# Mutations in an antibody Fv modelled against a glutaredoxin family protein

Target, a glutaredoxin family protein from Actinomycetes (possibly one domain): MAWAPAGRLAVVTREGCQLCVVALETVRRVAAEHDLDVEVVDVDRDPELLARYSEEVPVTFVDGAQHDYWRVDETRLRAALERS

Starting Fv: VH: EVQLQESGPSLVKPSQTLSLTCSVTGDSISRYMLNWIRKFPGNKLEYMGYIDRHGNTEYSPSLKSRISITRDTSKNQHYLQLNSVTSEDTATYYCASIGSSDIPSLEYWGQGTTLTVSS VL: DIVMTQSHKFMSTSVGHRVSITCKASQDISFILAWYQQKPGQSPKLLIYWASTRFTGVPDRFTGSGSGTDFTLTISNVQSEDLADYFCQQNYTRLLTFGGGTKLEIK

This is the structural model for those sequences.
């Protein structure tokens, strides 16, 4: 069964990933500005996520589409959220 | 072990297009964010832009109108094209790669290739 | 763009001394900062990432510190082979930017 984001914002992460901490901090800050929830998903929880995203965590999704990986830029994220 | 090597002309005339190749051995370039950087005679480094694992590109604003970065995964190469060059484009050009979230920095660098733009 | 500023283009020191090279970001970049060393005739080499983590093989006399906007590379017990240009670089955004560089000279 293929995973897909449940809401507008999701971040696929891994436990112990320092870059994930930074990305989540940024995503949560922008999400708060837009009154949005952030879905946080552990890449290691099933083989499909691992196969698709293991080398790219943290992976940020906006409106069901992969927005960015490894980093997230506040300006680009705000623009993506406001385009819909 | 990933190794990168730049190649291309050492001399280009003003208004021409510069084309450089980065040849990569040791791993598939499809796993990497691939970057171009140049160093000017005054010893400043300038980040030029990247092509990522999905083929997406982003370029420095100062170069955006005349730069193109592409890749050919079957040849394990990526390329820099810089249009309408001037003497201000005289520099040593480097390709460099980022391969993991654990080290989110330019870990692998080529040896550099020096380009002179002169009439 | 995030502007990275190294306020000193040149610094001079002697073997065995300690020197600190500073770098300032135009906005908060958390700890996503790298330092590079470029010796004469060589390509840049990664020294420090995550502001303070030494890359493999880098001597512990190289210490990175700082977060947010103000960062420092400290070289203790300077050696003659530390003659190089030193560049900071933010990696907070996908479009990376370098500081202007600091040339360290050994008397």
């Amino acid at each position: 069964m293929a995973w897909a984001p449940a809401g507008r914002l999701a971040v696929v992460t891994r436990e112990g990933c320092q870059l994930c901490v930074v990305a989540l901090e940024t995503v949560r800050r922008v999400a708060a500005e837009h009154d949005l929830d952030v879905e946080v998903v552990d890449v290691d929880r099933d083989p499909e996520l691992l196969a698709r995203y293991s080398e790219e965590v943290p992976v940020t999704f906006v409106d069901g589409a992969q927005h960015d990986y490894w980093r997230v830029d506040e300006t680009r994220l705000r623009a993506a959220l406001e385009r819909s | 072990e990933v190794q990168l090597q730049e190649s291309g002309p050492s001399l280009v005339k003003p208004s021409q297009t510069l084309s450089l190749t980065c040849s990569v051995t040791g791993d598939s370039i499809s796993r990497y964010m691939l970057n171009w950087i140049r160093k000017f005679p005054g010893n400043k480094l300038e980040y030029m832009g990247y092509i990522d694992r999905h083929g997406n590109t982003e370029y420095s604003p100062s170069l955006k109108s005349r730069i193109s970065i592409t890749r050919d995964t079957s040849k394990n190469q990526h390329y820099l094209q810089l249009n309408s060059v001037t003497s201000e484009d005289t520099a040593t050009y480097y390709c460099a790669s980022i391969g993991s979230s654990d080290i989110p920095s330019l870990e692998y660098w080529g040896q550099g290739t020096t380009l002179t733009v002169s009439s | 763009d995030i502007v990275m500023t190294q306020s000193h283009k040149f610094m001079s020191t002697s073997v065995g001394h300690r020197v600190s090279i500073t770098c300032k970001a135009s906005q908060d970049i958390s700890f996503i900062l790298a330092w590079y060393q470029q010796k004469p005739g060589q390509s840049p080499k990664l020294l420090i990432y995550w502001a303070s983590t030494r890359f493999t093989g880098v001597p512990d006399r190289f210490t990175g510190s700082g977060s947010g906007t103000d960062f420092t590379l400290t070289i203790s017990n300077v050696q003659s082979e530390d003659l190089a240009d030193y560049f900071c670089q933010q990696n907070y955004t996908r479009l990376l930017t370098f500081g202007g560089g600091t040339k360290l000279e050994i008397k």

The site spanned helical residues (Gln18, Leu19, Val22, Glu55, Glu56), a strand (Gln66, Asp68, Tyr69) and loops (Val57, Trp70, Arg71). Antibody residues are marked HC (heavy chain) or LC (light chain) and numbered sequentially along each chain; unmarked residues belong to the target. All structures, and all judgements of stronger, weaker or unchanged binding, came from computation rather than measurement. Each mutant was built on and compared with the current lead, initially the starting Fv.

## 1. HC Pro104Gln and LC Asn91Ala

HC Pro104 in CDR-H3 and LC Asn91 in CDR-L3 both hydrogen-bonded to Arg71 through their backbones. The mutant ranked about level with the starting Fv and was not kept. HC Gln104 lay against Leu19 and Trp70 and bonded to Arg71, while LC Ala91 retained the backbone bond. Lost salt bridges from HC Arg31 and HC Arg53 to Glu55 may have offset the gains.

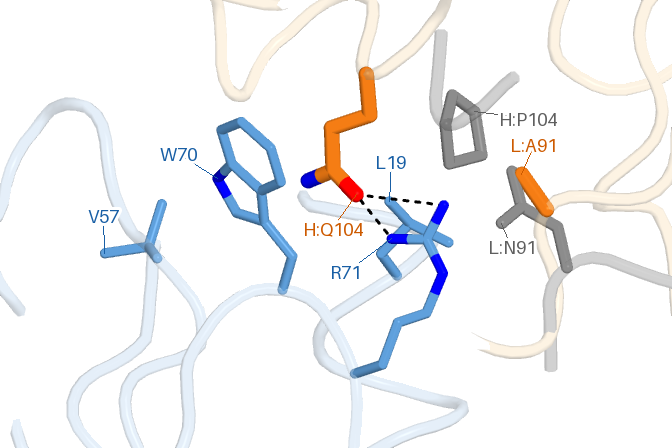
HC Pro104Gln and LC Asn91Ala near Leu19, Val57, Trp70 and Arg71, with old side chains gray, new ones orange and target residues blue. Here and below, any dashes link polar atoms that lie close in one sampled model; the text counts only contacts that most of the models share.

## 2. HC Pro104Leu and LC Ser30Tyr

HC Pro104 offered Arg71 a backbone hydrogen bond, and LC Ser30 in CDR-L1 only grazed Val22. The modelled interaction became far stronger, making this mutant the current lead. HC Leu104 nestled against Leu19, Trp70 and Arg71; LC Tyr30 covered Val22 and Glu25 and hydrogen-bonded to the latter. Both probably buried more nonpolar surface, though their contributions could not be separated.

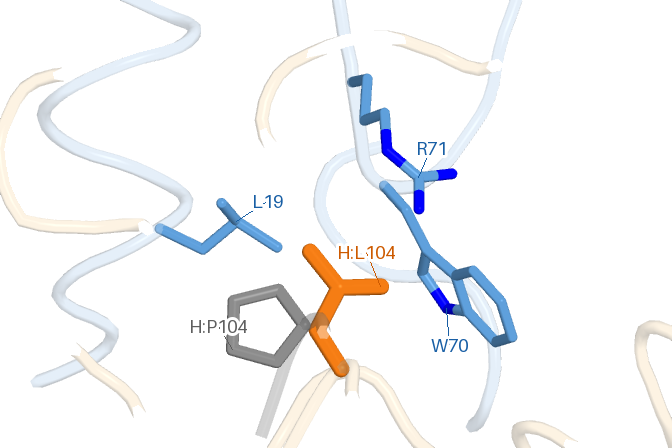
HC Pro104Leu with Leu19, Trp70 and Arg71.

## 3. HC Arg31Gln and HC Met33Ala

In CDR-H1, HC Arg31 formed a salt bridge with Glu55 and HC Met33 rested on Trp70. This pair came out behind in the prediction and was dropped. HC Gln31 found no lasting partner, HC Ala33 scarcely reached Trp70, and HC Arg53 lost its bridges to Glu55 and Glu56. Reduced charge pairing and thinner cover of the tryptophan were both plausible causes.

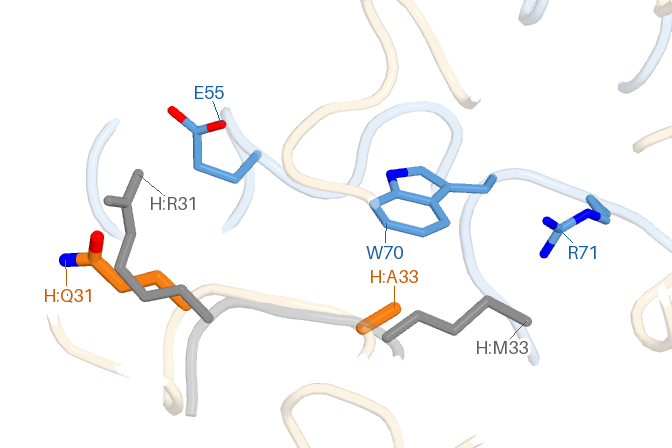
HC Met33Ala and HC Arg31Gln with Glu55, Trp70 and Arg71.

## 4. HC Arg31Ile and HC Ser100Ile

HC Arg31 paired with Glu55, whereas HC Ser100 in CDR-H3 merely brushed Trp70. The mutant ranked worse than the current lead. HC Ile31 made no stable contact, HC Ile100 leaned on Glu55, and HC Arg53 let go of Glu56. Nonpolar contact, including some gained by HC Tyr32, was apparently a poor substitute for salt bridges at this acidic patch.

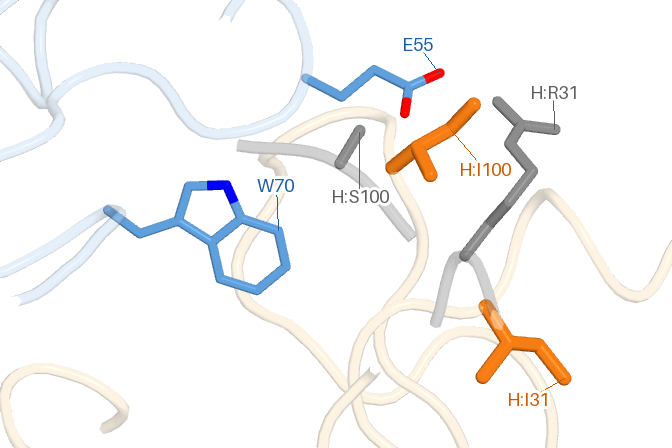
HC Ser100Ile and HC Arg31Ile with Glu55 and Trp70.

## 5. HC Ser100Thr and HC Ser101Ala

HC Ser100 sat at the fringe of Trp70, while HC Ser101 lay against that ring and hydrogen-bonded to the Val57 backbone. Predicted binding was essentially unchanged, and the current lead stayed. HC Thr100 remained peripheral, and HC Ala101 kept the ring contact without the hydrogen bond, suggesting that the bond contributed little.

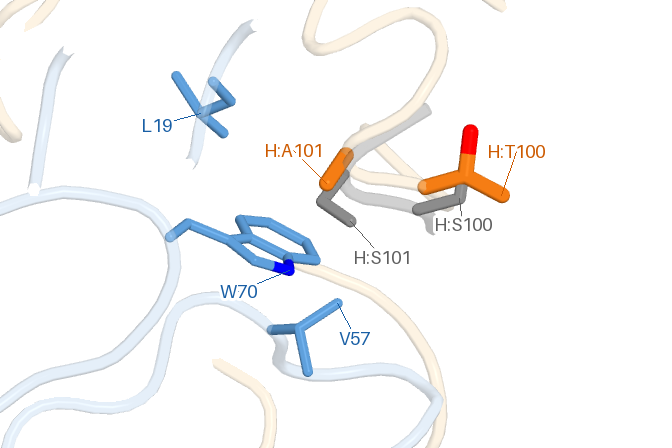
HC Ser101Ala and HC Ser100Thr with Leu19, Val57 and Trp70.

## 6. HC Ser101Ala and LC Arg94His

HC Ser101 contacted Val57 and Trp70. LC Arg94 in CDR-L3 formed a salt bridge with Asp68 but lay near the likewise positive Arg76. The mutant ranked better and became the current lead. LC His94 hydrogen-bonded to Asp68 and Arg76 and lay against Arg71 and Arg76, while HC Glu58 gained a salt bridge to Arg76. HC Ala101 stayed on Trp70. Since that alanine had appeared in a neutral mutant, relief of charge repulsion by the largely uncharged histidine was the likelier explanation.

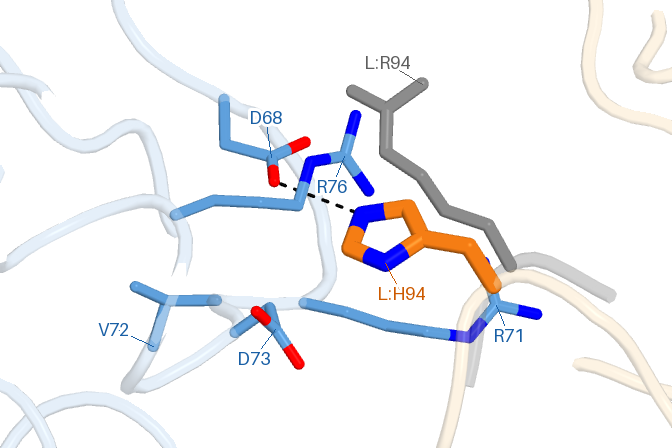
LC Arg94His with Asp68, Arg71, Val72, Asp73 and Arg76.

## 7. HC Ala101Ile and LC Asn91Tyr

HC Ala101 touched Trp70, and the LC Asn91 backbone bonded to Arg71. With both enlarged, the modelled interaction got weaker, and neither was kept. HC Ile101 reached Glu56 and Val57 as well as Trp70; LC Tyr91 made only the existing backbone bond. HC Arg53 lost contact with Tyr69 and HC Leu104 with Arg71, so the added bulk may have displaced useful neighbours.

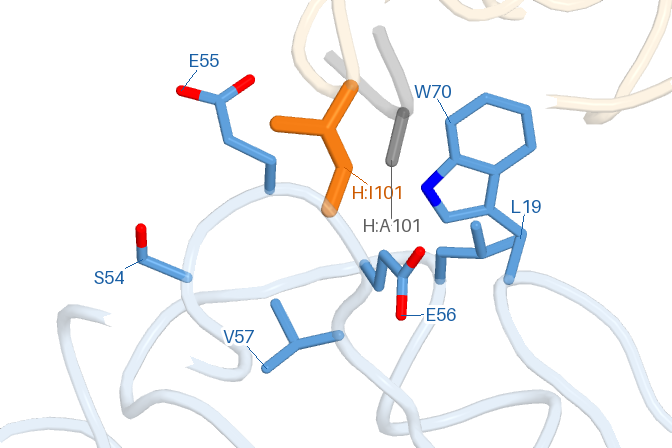
HC Ala101Ile with Leu19, Ser54, Glu55, Glu56, Val57 and Trp70.

## 8. HC Arg53His and LC Asn91Ser

HC Arg53 in CDR-H2 formed salt bridges with Glu55 and Glu56 and contacted Tyr69 and Trp70. LC Asn91 held Arg71 through its backbone. The prediction showed no clear difference, so the current lead was retained. HC His53 hydrogen-bonded to Glu56 and lay against Tyr69, and LC Ser91 preserved the backbone bond. Either histidine was an adequate substitute or the serine masked a loss.

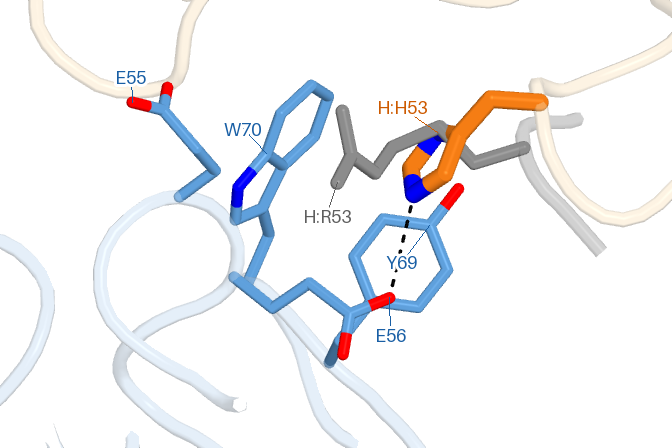
HC Arg53His with Glu55, Glu56, Tyr69 and Trp70.

## 9. HC Tyr32Lys and LC Asn91Ser

HC Tyr32 in CDR-H1 had no persistent target contact, and LC Asn91 had only its backbone bond to Arg71. This combination came out ahead in the prediction and became the current lead. LC Ser91 gained further hydrogen bonding to Arg71, although HC Arg53 and HC His54 shed some contacts. HC Lys32 made no lasting contact but might have attracted the acidic patch from a distance. Neither mutation could be credited alone.

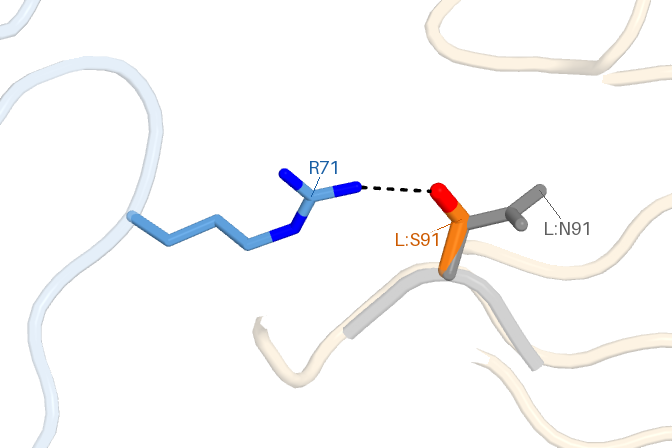
LC Asn91Ser with Arg71.

## 10. HC Glu58Asn and LC Phe31Tyr

HC Glu58 in CDR-H2 formed a salt bridge with Arg76, and LC Phe31 in CDR-L1 rested on Gln18 and Val22. The mutant ranked worse and was set aside. HC Asn58 offered Arg76 only a neutral hydrogen bond, while LC Tyr31 kept the ring contacts and added a bond to the Gln18 backbone. Losing the charge pair probably outweighed that addition.

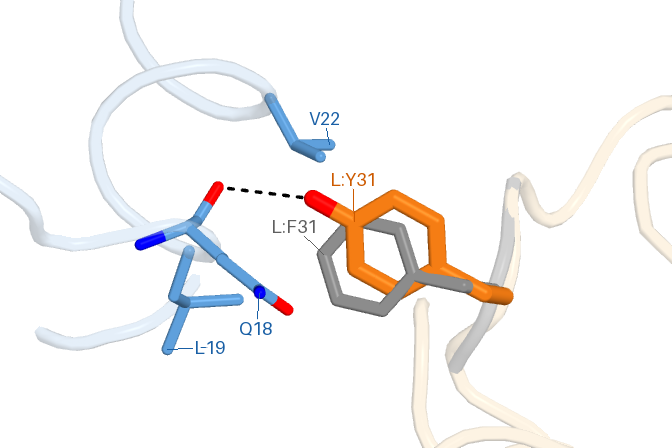
LC Phe31Tyr with Gln18, Leu19 and Val22.

## 11. HC Glu58Asp and HC Gly99Val

HC Glu58 paired with Arg76, and HC Gly99 in CDR-H3 lay just within reach of Trp70. The modelled interaction held roughly steady, and the current lead stayed. HC Asp58 maintained the salt bridge and HC Val99 remained marginal. At HC position 58, charge seemed to matter more than length.

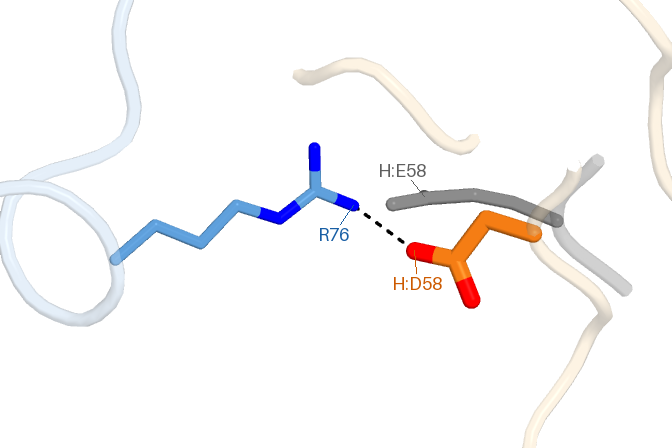
HC Glu58Asp with Arg76.

## 12. HC Leu104Gln and LC Tyr92Asp

HC Leu104 sat against Leu19, Trp70 and Arg71, and LC Tyr92 in CDR-L3 covered Val22. The mutant fell far behind in the prediction. HC Gln104 retained only Trp70, and LC Asp92 formed a salt bridge with Arg71. The Fv shifted, separating HC Arg53 and HC His54 from Tyr69. Replacing nonpolar contacts with polar groups probably unsettled the whole interface.

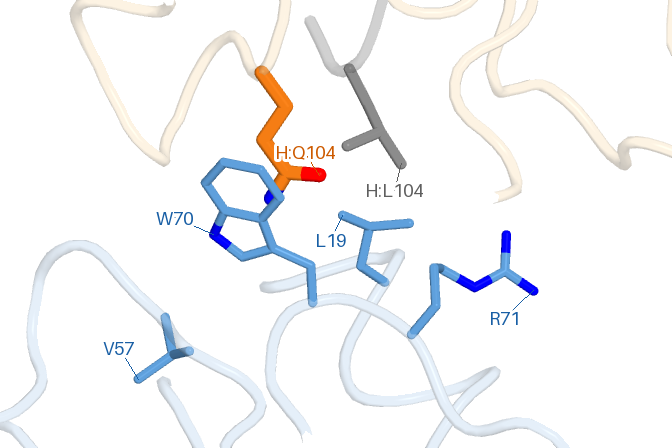
HC Leu104Gln with Leu19, Val57, Trp70 and Arg71.

## 13. HC Ser100Asn and LC His94Arg

HC Ser100 skimmed Trp70, while LC His94 hydrogen-bonded to Asp68 and contacted Arg71 and Arg76. Predicted binding weakened, and the mutant was discarded. HC Asn100 stayed peripheral. LC Arg94 restored the Asp68 salt bridge but again crowded Arg76 with positive charge, and the bridge from HC Glu58 disappeared. This supported the repulsion inferred for mutant 6.

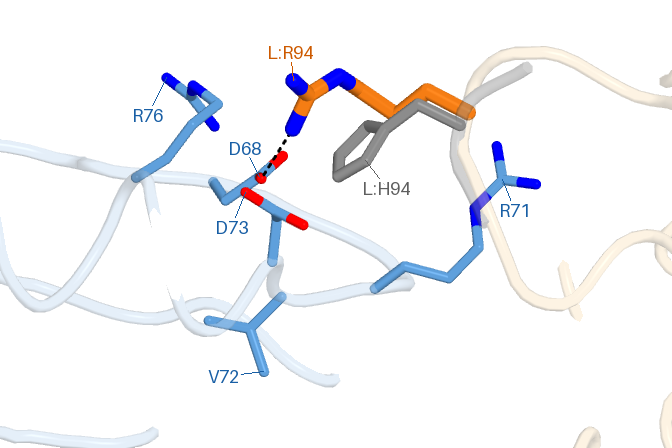
LC His94Arg with Asp68, Arg71, Val72, Asp73 and Arg76.

## 14. HC Asp52Tyr and HC His54Leu

Both CDR-H2 residues lay against Tyr69; HC Asp52 also hydrogen-bonded to it, and HC His54 to Glu56. The mutant ranked far worse than the current lead. HC Tyr52 touched Tyr69 and bonded to Glu56, but HC Leu54 lost hold of the target, and HC Arg53 parted from Glu55 and Tyr69. The larger or less polar side chains probably disrupted a closely fitted polar network.

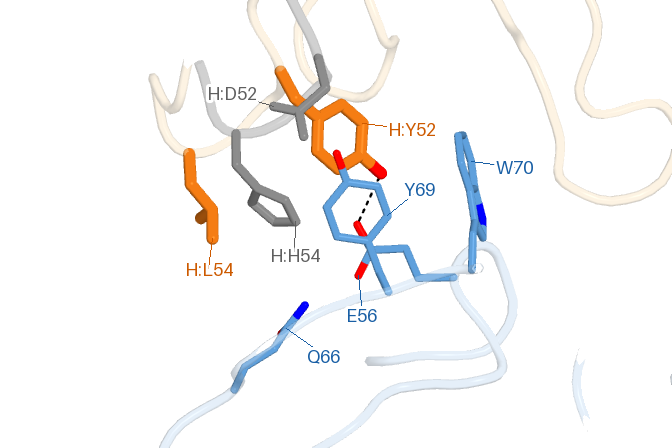
HC Asp52Tyr and HC His54Leu with Glu56, Gln66, Tyr69 and Trp70.

## 15. LC Tyr30Glu and LC Tyr92Asp

Both tyrosines covered Val22, and LC Tyr30 also hydrogen-bonded to Glu25. The modelled interaction became much weaker, leaving the current lead in place. Both acids paired with Arg71 instead, and the Fv shifted, pulling HC Arg53 and HC His54 off Tyr69. As in mutant 12, which shared LC Tyr92Asp, new salt bridges apparently could not replace aromatic cover of Val22.

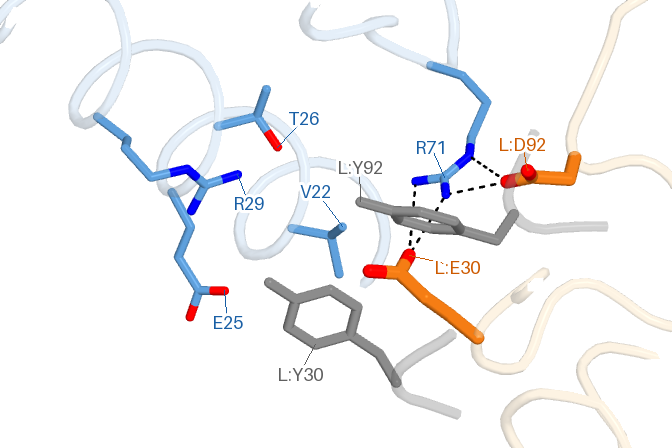
LC Tyr30Glu and LC Tyr92Asp with Val22, Glu25, Thr26, Arg29 and Arg71.

## 16. HC His54Ser and LC Ser91Asn

HC His54 bonded to Glu56 and rested on Tyr69, while LC Ser91 hydrogen-bonded to Arg71. The prediction placed this mutant far behind, and it was not kept. HC Ser54 made no stable contact, and LC Asn91 retained only the backbone bond. Asparagine had been present in earlier leads, so losing the histidine, as in mutant 14, was probably the larger cost.

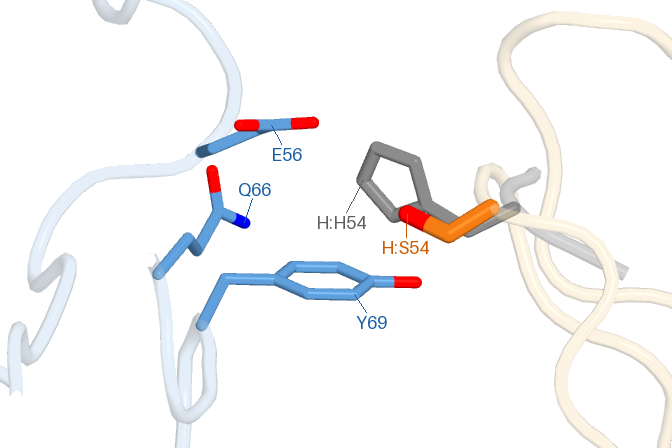
HC His54Ser with Glu56, Gln66 and Tyr69.

## 17. LC Tyr30Val and LC His94Asn

LC Tyr30 contacted Val22 and Glu25, and LC His94 engaged Asp68, Arg71 and Arg76. The mutant ranked worse and was dropped. LC Val30 reached only Val22, LC Asn94 only hydrogen-bonded to Arg71, and HC Glu58 lost its bridge to Arg76. Both replacements seemed too small to span the surface the rings had covered.

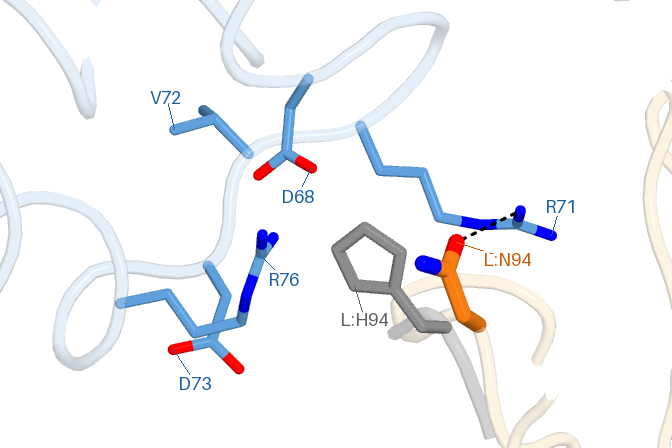
LC His94Asn with Asp68, Arg71, Val72, Asp73 and Arg76.

## The final design and what the target favors

The best design was mutant 9, carrying HC Tyr32Lys, HC Ser101Ala, HC Pro104Leu, LC Ser30Tyr, LC Asn91Ser and LC Arg94His. It ranked far better than the starting Fv, and its interface was predicted with confidence.

Final Fv: VH: EVQLQESGPSLVKPSQTLSLTCSVTGDSISRKMLNWIRKFPGNKLEYMGYIDRHGNTEYSPSLKSRISITRDTSKNQHYLQLNSVTSEDTATYYCASIGSADILSLEYWGQGTTLTVSS VL: DIVMTQSHKFMSTSVGHRVSITCKASQDIYFILAWYQQKPGQSPKLLIYWASTRFTGVPDRFTGSGSGTDFTLTISNVQSEDLADYFCQQSYTHLLTFGGGTKLEIK

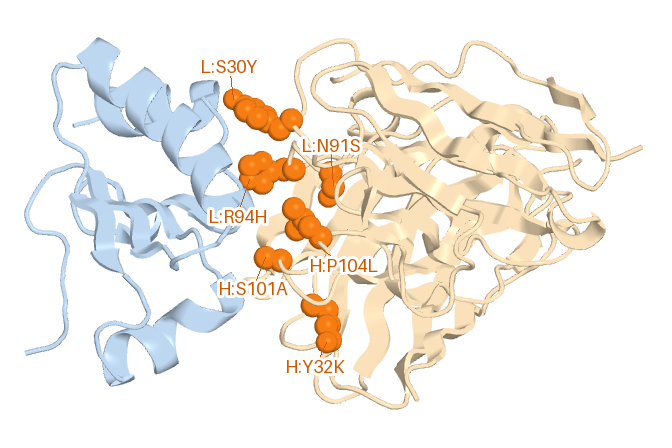
The final complex, with the target pale blue, the Fv pale orange and side chains that differ from the start as orange spheres.

Because mutations came in pairs, preferences at single positions remained inferences. The predictions favored nonpolar cover of Leu19, Val22 and Trp70, supplied by leucine at HC 104, tyrosines at LC 30 and LC 92, and a small residue at HC 101. Around Glu55, Glu56 and Tyr69, they favored arginine at HC 31, aspartate at HC 52, arginine or possibly histidine at HC 53, and especially histidine at HC 54. Near Asp68, Arg71 and Arg76, they favored histidine at LC 94, either acid at HC 58 and, more tentatively, serine at LC 91.

The predictions argued against placing positive charge beside Arg76, removing the charged partners of Glu55 or Arg76, and adding bulk at HC 101 and LC 91 together. The largest modelled losses came with replacing HC His54 or trading aromatic cover of Val22 for salt bridges to Arg71.